# Fitting a nanobody to a small secreted protein from Fusarium falciforme

How does a binder grip a surface that water already suits? This site on a small secreted protein from Fusarium falciforme combines helix and loop, and is rich in aspartates, glutamines and small residues. Polar groups buried on binding need new partners to replace the water they lose.

Target sequence: MHLIKSILFASLAACSTAMPSRRQTNVLQVQDYAQFQISDGVAGNALQEVAEKFPVEQFRANLAGVSQQDLEILKAARETAEAAETDAGGFNDAIAQVGEDSDDGKALQTGKIKNKVLKLELQVLALQIEQAQGDDNQEKIDEEQQKLDKNVATDKESAGDQSQSVNFQGSSQP

Starting nanobody: DVQLVESGGGLVQPGGSLRLSCAASESISGIYRMAWYRQGPGEQRELVAVIRLSGSINYADSVKGRFTISRDNAKNMVYLLMSNLRPEDTAVYYCNRGPFGPWGQGTQVTVSS

Predicted complex (target, then binder):
Amino acid sequence: MHLIKSILFASLAACSTAMPSRRQTNVLQVQDYAQFQISDGVAGNALQEVAEKFPVEQFRANLAGVSQQDLEILKAARETAEAAETDAGGFNDAIAQVGEDSDDGKALQTGKIKNKVLKLELQVLALQIEQAQGDDNQEKIDEEQQKLDKNVATDKESAGDQSQSVNFQGSSQP
Amino acid sequence: DVQLVESGGGLVQPGGSLRLSCAASESISGIYRMAWYRQGPGEQRELVAVIRLSGSINYADSVKGRFTISRDNAKNMVYLLMSNLRPEDTAVYYCNRGPFGPWGQGTQVTVSS
């Protein structure tokens, strides 16, 4: 209706500046936690390591076009990263078992921070995709971004420290 | 998951020696902590030895001076050299990076009294 009025104004082709985005082809596959975790090695580059495991830049270049399957895989990966922290056999369990103050516990705590960066980056990305596809997520995005920034800073402060992952049984299966 | 396959167990007399091997399916050069555990009949699984990328090693008190853990990152192998074996060393021995599973099949060591 007011597109006709906007056609008069047609340069208001503001409607055309909101052109529907085409969904891209699926680019993610279901992976086990062992394949996408970033907690082995050393601290200091966790955010870059997430970008090596997931095509974060590609998705952010066209958030509206991310396929439903890729979004569901991202969300499942985020949930598995969270479970790797809190569930049986995860980081909290392993740290308690080996001793928080031990060298092994310190390496696991470093790995836990890197795992939080993984979880939070995937969560922010998924919220951004959903927002570009119609949801109102800005308040939640801002909240999770603040948590992400804190954990990225902690990872950078620990640069070069030994980091240890866990044998966690989970996957990015939606 | 990095799969870990234990081997080298067997039946030995007290005072004997065995060398256990743990073959990893993927590189262990980025894995900070590797360890041997054992579980005797009716017992809880217990930590035997730990080796870290830093070179730091720890042993359970019951095996100090008799067992030697080592790792060869280039071959993706972890070893446990067991000397002066005793009947109480009888157990299934497991290699793992952490204190929780999944666990492999393990390798049985039996020390006859």

Structures and binding effects here are computed, not measured, and may be mistaken. Numbering runs sequentially along each chain rather than by an antibody scheme. Target residues are labelled as such, and all others belong to the nanobody. Each round makes swaps in the incumbent, the best design so far.

## CDR1 and its neighbouring loops

Q: Round 1 makes Y32→F and L53→R. Y32 packs against target A107, Q162 and Q164, and makes a backbone hydrogen bond to the last. L53 grazes target Q162. How would binding shift?

A: It would probably weaken sharply. No reliable pose emerges, and either swap could be responsible.

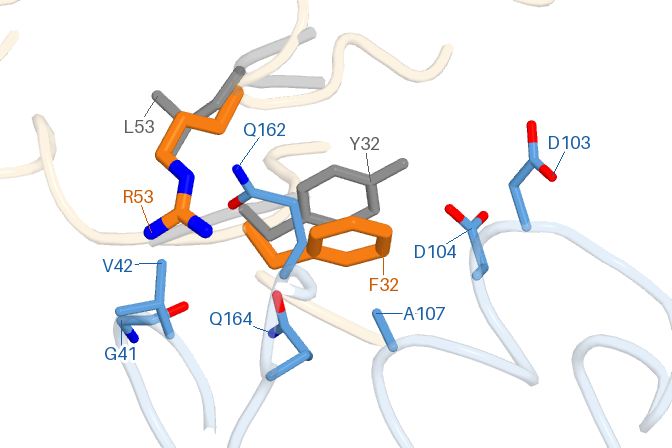
Y32→F and L53→R overlaid on the earlier pose near target G41, A107, Q162 and Q164, with old side chains gray, new ones orange and target residues blue. Only one of the repeated predictions is pictured each time, with dashes for its possible hydrogen bonds; the discussion ignores those that don't recur across predictions.

Q: Round 2 pairs Y32→F with G98→N, where glycine brushes target N167. What consequence does this have?

A: Predicted binding becomes much weaker, again without a credible pose. Suspicion falls on the shared swap, which removes the tyrosine hydroxyl.

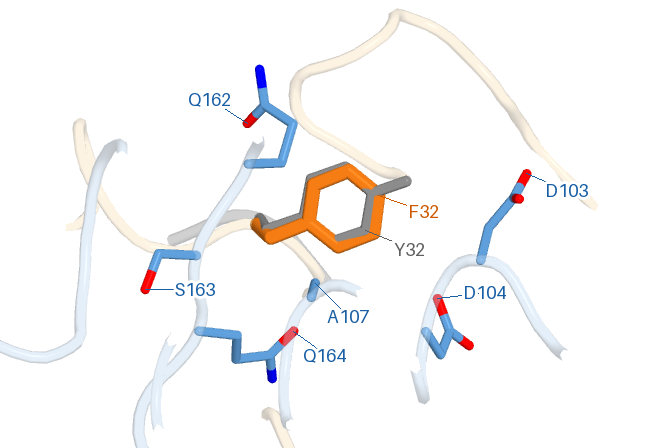
Y32→F beside target D104, A107, Q162 and Q164.

Q: Round 3 makes E26→M, at a position with no steady target contact. Is it worth keeping?

A: Yes, predicted binding improves, and M26 joins the incumbent. It makes no steady contact either, though P102 now packs against target N167. Shedding a negative charge may suit an acidic site, but the contacts offer little explanation.

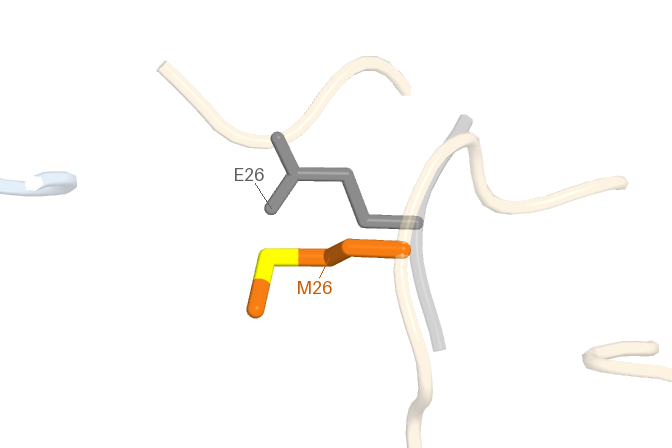
E26→M, with no target residue close enough to draw.

Q: Round 4 combines I31→N and G101→S. I31 lightly touches target D40 and Q164, and G101 target N167. Is the change favourable?

A: No, it is predicted to be very unfavourable, and the pose becomes uncertain. These residues may shape their loops more than they grip the target.

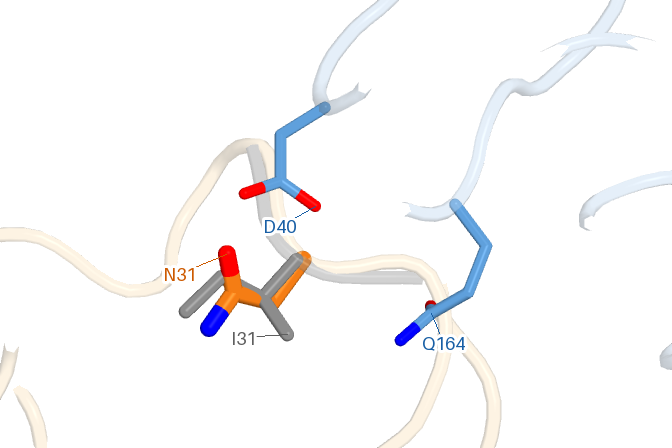
I31→N overlaid on the earlier pose near target D40 and Q164.

## Around target D104 and G41

Q: Round 5 makes R52→H. R52 packs against target D104 and forms a salt bridge with it. How would binding shift?

A: It would likely weaken greatly, and no dependable pose is found. Histidine, shorter and mostly neutral, probably cannot replace the bridge.

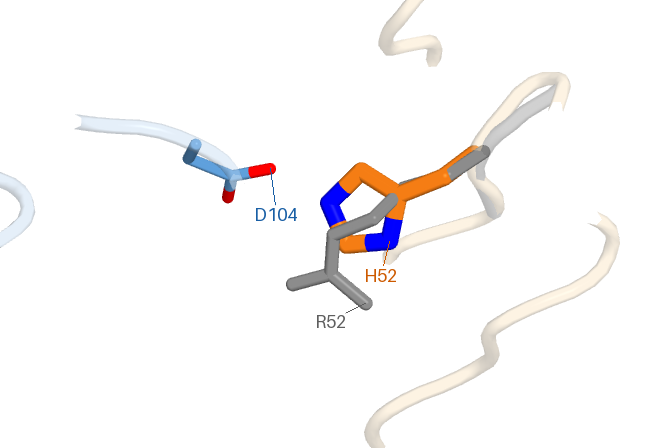
R52→H overlaid on the earlier pose near target D104.

Q: Round 6 makes G30→Q and Y32→H. G30 hydrogen-bonds to target G41, backbone to backbone, and Y32 lies against target A107, Q162 and Q164. What follows for binding?

A: It becomes much weaker in the model. Q30 keeps the backbone bond. H32 gains a hydrogen bond to target Q162 but leaves target A107, while N96 loses its bond to target N167. The smaller ring may fit poorly, though neither swap is isolated.

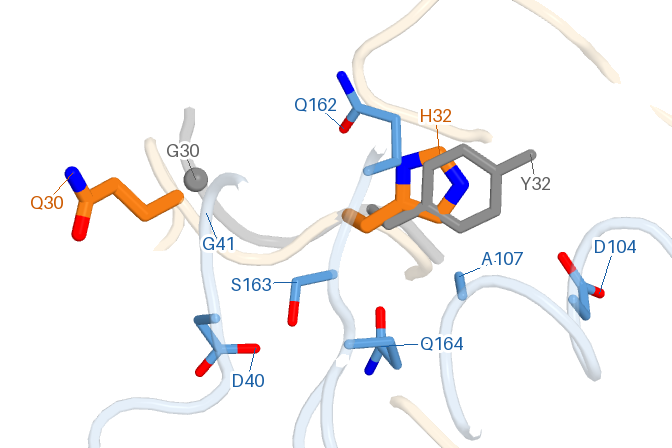
Y32→H and G30→Q near target G41, A107, Q162 and Q164.

Q: Round 7 makes G30→P and G101→F, replacing the glycines beside target G41 and N167. Are these worth adopting?

A: No, predicted binding declines steeply, with no convincing pose. Proline stiffens the backbone and lacks an amide hydrogen, while phenylalanine adds considerable bulk. Either could disturb its loop.

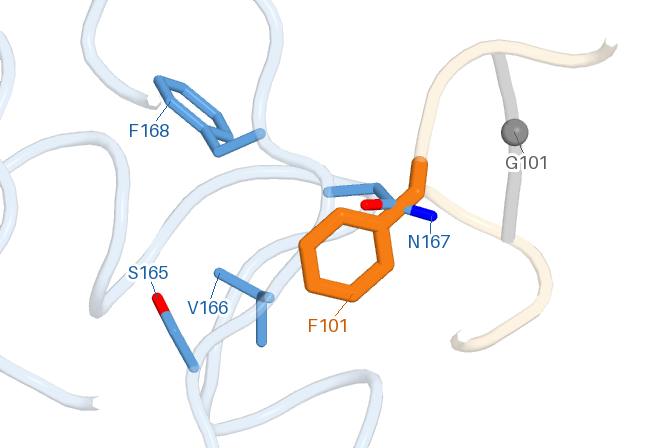
G101→F overlaid on the earlier pose near target S165, V166, N167 and F168.

Q: Round 8 makes R52→N, at the salt bridge to target D104. Is this favourable?

A: No, the model finds it strongly unfavourable and cannot place the binder reliably. Like histidine, asparagine can hydrogen-bond, so the position seems to need arginine's charge, reach or both.

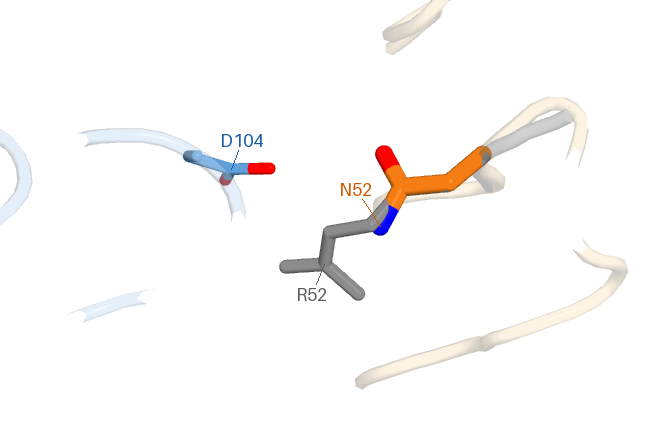
R52→N overlaid on the earlier pose near target D104.

Q: Round 9 makes Y32→P, at the residue whose backbone bonds to target Q164. How would binding shift?

A: It would probably weaken severely, and no clear pose remains. Proline removes the aromatic ring and may distort the backbone that makes this bond.

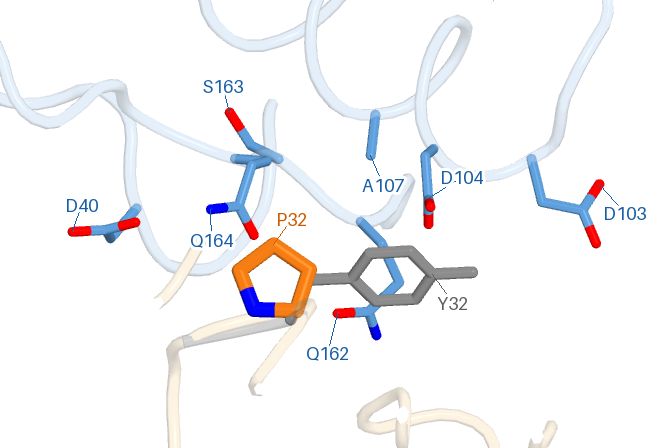
Y32→P overlaid on the earlier pose near target A107, Q162 and Q164.

Q: Round 10 makes G30→N and S54→T. G30 bonds to the backbone of target G41, and S54 has no steady contact. What is the consequence?

A: Predicted binding becomes stronger, and both swaps enter the incumbent. N30 keeps the bond and adds packing on target G41, while T54 just reaches target Q162. Each may fill a little space at the rim, but the credit cannot be divided.

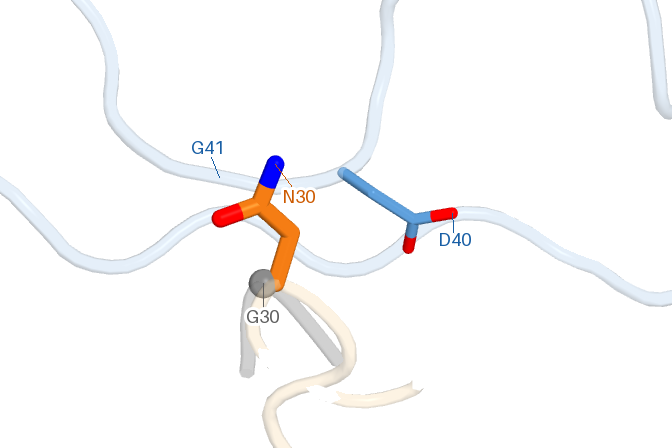
G30→N beside target D40 and G41.

## Along the target loop from Q162 to Q169

Q: Round 11 makes R33→H and R97→K. R33 forms a salt bridge with target D104 and a backbone bond to target Q164. R97 bridges to target D40 and packs on target S165 and N167. Is the pair worth keeping?

A: No, predicted binding declines sharply. H33 trades its salt bridge for a hydrogen bond. K97 keeps its bridge and gains a backbone bond to target Q164, but leaves target S165. The lost charge at 33 is a plausible cause, though lysine may contribute.

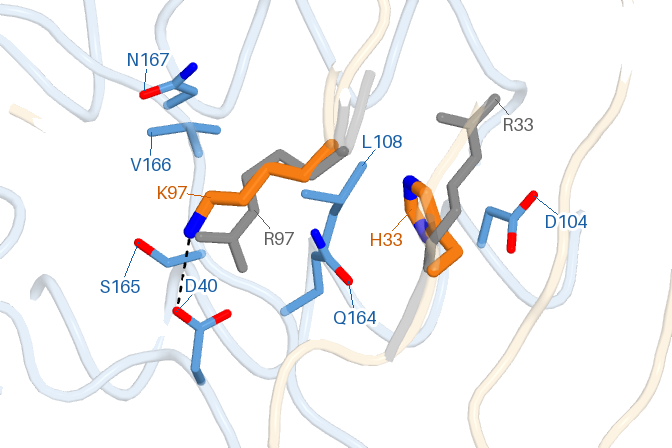
R97→K and R33→H near target D40, D104, Q164, S165 and N167.

Q: Round 12 combines Y32→P, at the ring against target A107, with G98→S, which replaces a glycine now without steady contact. Is this favourable?

A: No, it is predicted to be highly unfavourable, with no trustworthy pose. Y32→P does as much alone, so little is learned about serine.

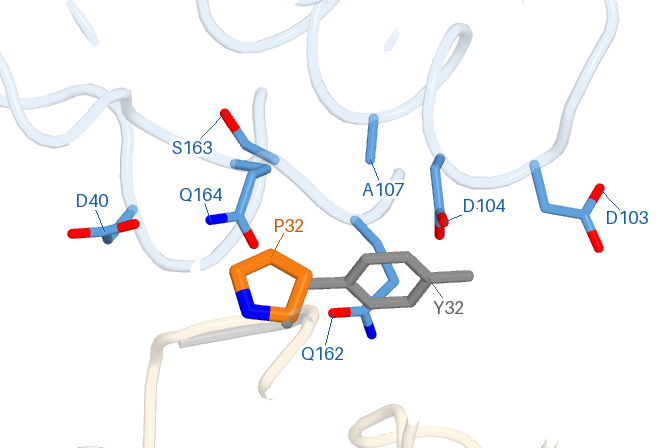
Y32→P overlaid on the earlier pose near target D104, A107 and Q164.

Q: Round 13 makes R97→H and P102→V. R97 bridges to target D40, and P102 packs on target N167 and Q169. How would binding shift?

A: It would likely weaken a great deal. H97 and V102 gain backbone bonds to target Q164 and N167 respectively, but the salt bridge and the packing on target S165 disappear. The new bonds apparently cannot repay those losses or the removal of a rigid proline.

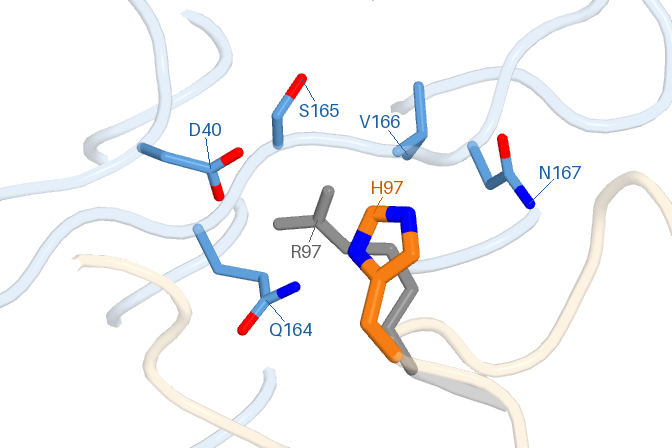
R97→H near target D40, Q164, S165 and N167.

Q: Round 14 makes I31→L, where isoleucine skims target D40 and Q164. What does this do to binding?

A: Predicted binding is essentially unchanged, so the incumbent keeps I31. L31 packs on target D40, R33 packs on target Q164, and R97 bonds to the backbone of target S165, but Y32 loses its backbone bond. Gains and losses seem to cancel.

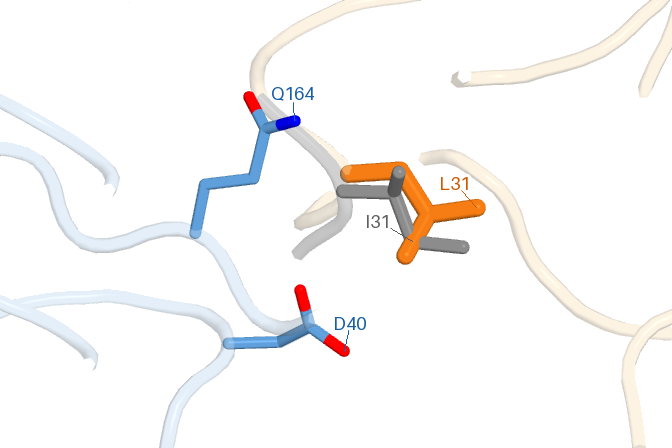
I31→L beside target D40 and Q164.

Q: Round 15 makes P102→L, at the proline resting on target N167 and Q169. Is it worth adopting?

A: No, predicted binding falls steeply. L102 only grazes target N167, and R97 loses its packing on target S165 and N167. Small gains at I31 and P99 do not compensate. Proline probably holds CDR3 in shape against this loop.

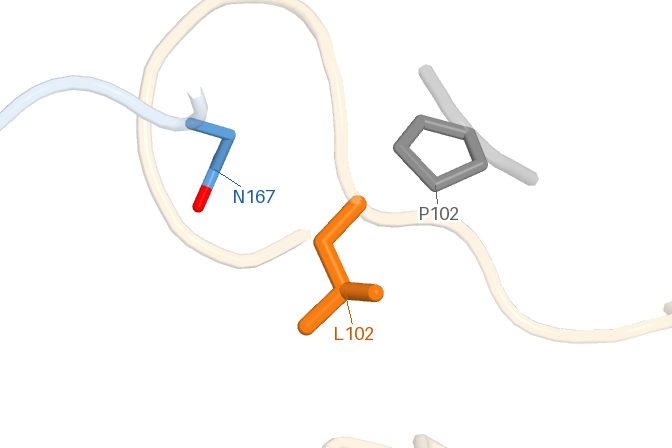
P102→L near target N167, with the old binder overlaid on the new pose.

Q: Round 16 makes V50→I and R97→W. V50 brushes target D104, and R97 pairs with target D40. Is the change favourable?

A: No, it is computed to be very unfavourable, and no firm pose appears. Bulky, uncharged tryptophan cannot form the salt bridge and is the likelier cause, though V50→I is untested alone.

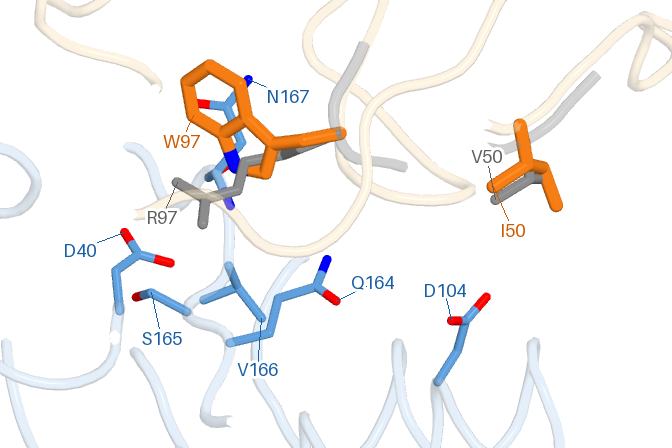
R97→W and V50→I near target D40, D104, S165 and N167.

Q: Round 17 makes L53→R and G98→N. L53 grazes target Q162, and G98 has no steady contact. How would binding shift?

A: It would probably strengthen, and both swaps are kept. R53 packs on target G41 and hydrogen-bonds to target Q162. N98 packs on target N167 and bonds to its backbone. T54 settles against target Q162, and R97 gains bonds to target Q164. The added polar partners likely suit this amide-rich loop. Both swaps previously accompanied Y32→F, which strengthens the case against phenylalanine, although the background has since changed.

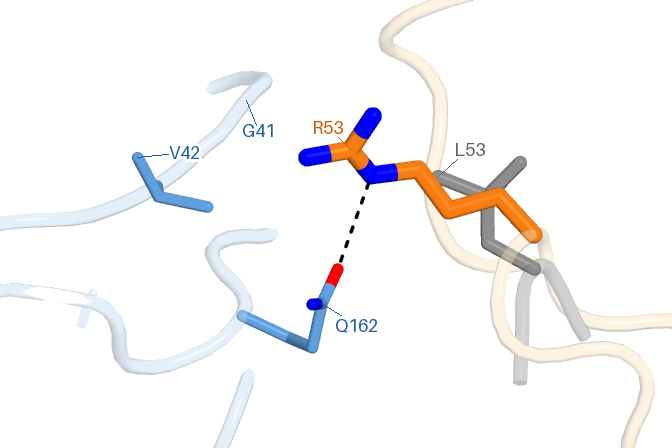
L53→R near target G41, V42 and Q162.

## The whole interface

The best design carries E26→M, G30→N, L53→R, S54→T and G98→N. It is predicted to bind far better than the starting nanobody, with a confidently modelled interface.

Final sequence: DVQLVESGGGLVQPGGSLRLSCAASMSISNIYRMAWYRQGPGEQRELVAVIRRTGSINYADSVKGRFTISRDNAKNMVYLLMSNLRPEDTAVYYCNRNPFGPWGQGTQVTVSS

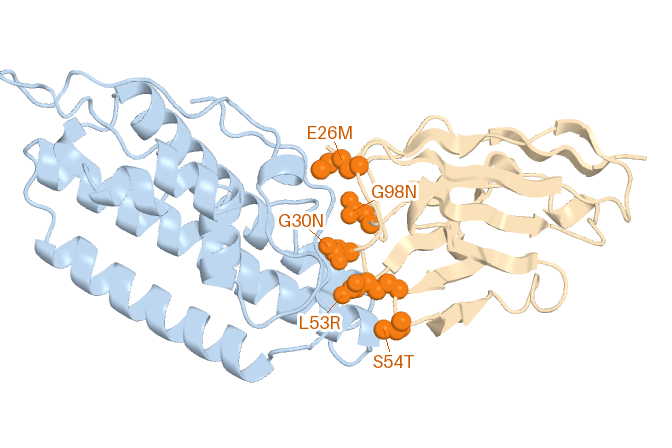
The final complex, with the target pale blue, the binder pale orange and side chains that differ from the start as orange spheres.

The predictions favour arginines at 33 and 52 facing target D104, and at 97 facing target D40. They favour tyrosine at 32, against target A107, Q162 and Q164, and proline at 102 beside target Q169. P99 and F100 cover the target helix around A94, but are never varied.

Around this core, the models prefer polar partners for the target's loops: N30 with T54, and R53 with N98, each tested as a pair. Methionine is preferred to glutamate at 26, and either isoleucine or leucine serves at 31. The predictions argue against replacing the core arginines, Y32 or P102, even when the replacement adds a hydrogen bond, and suggest caution with G101, whose replacements appear only in pairs that fare poorly.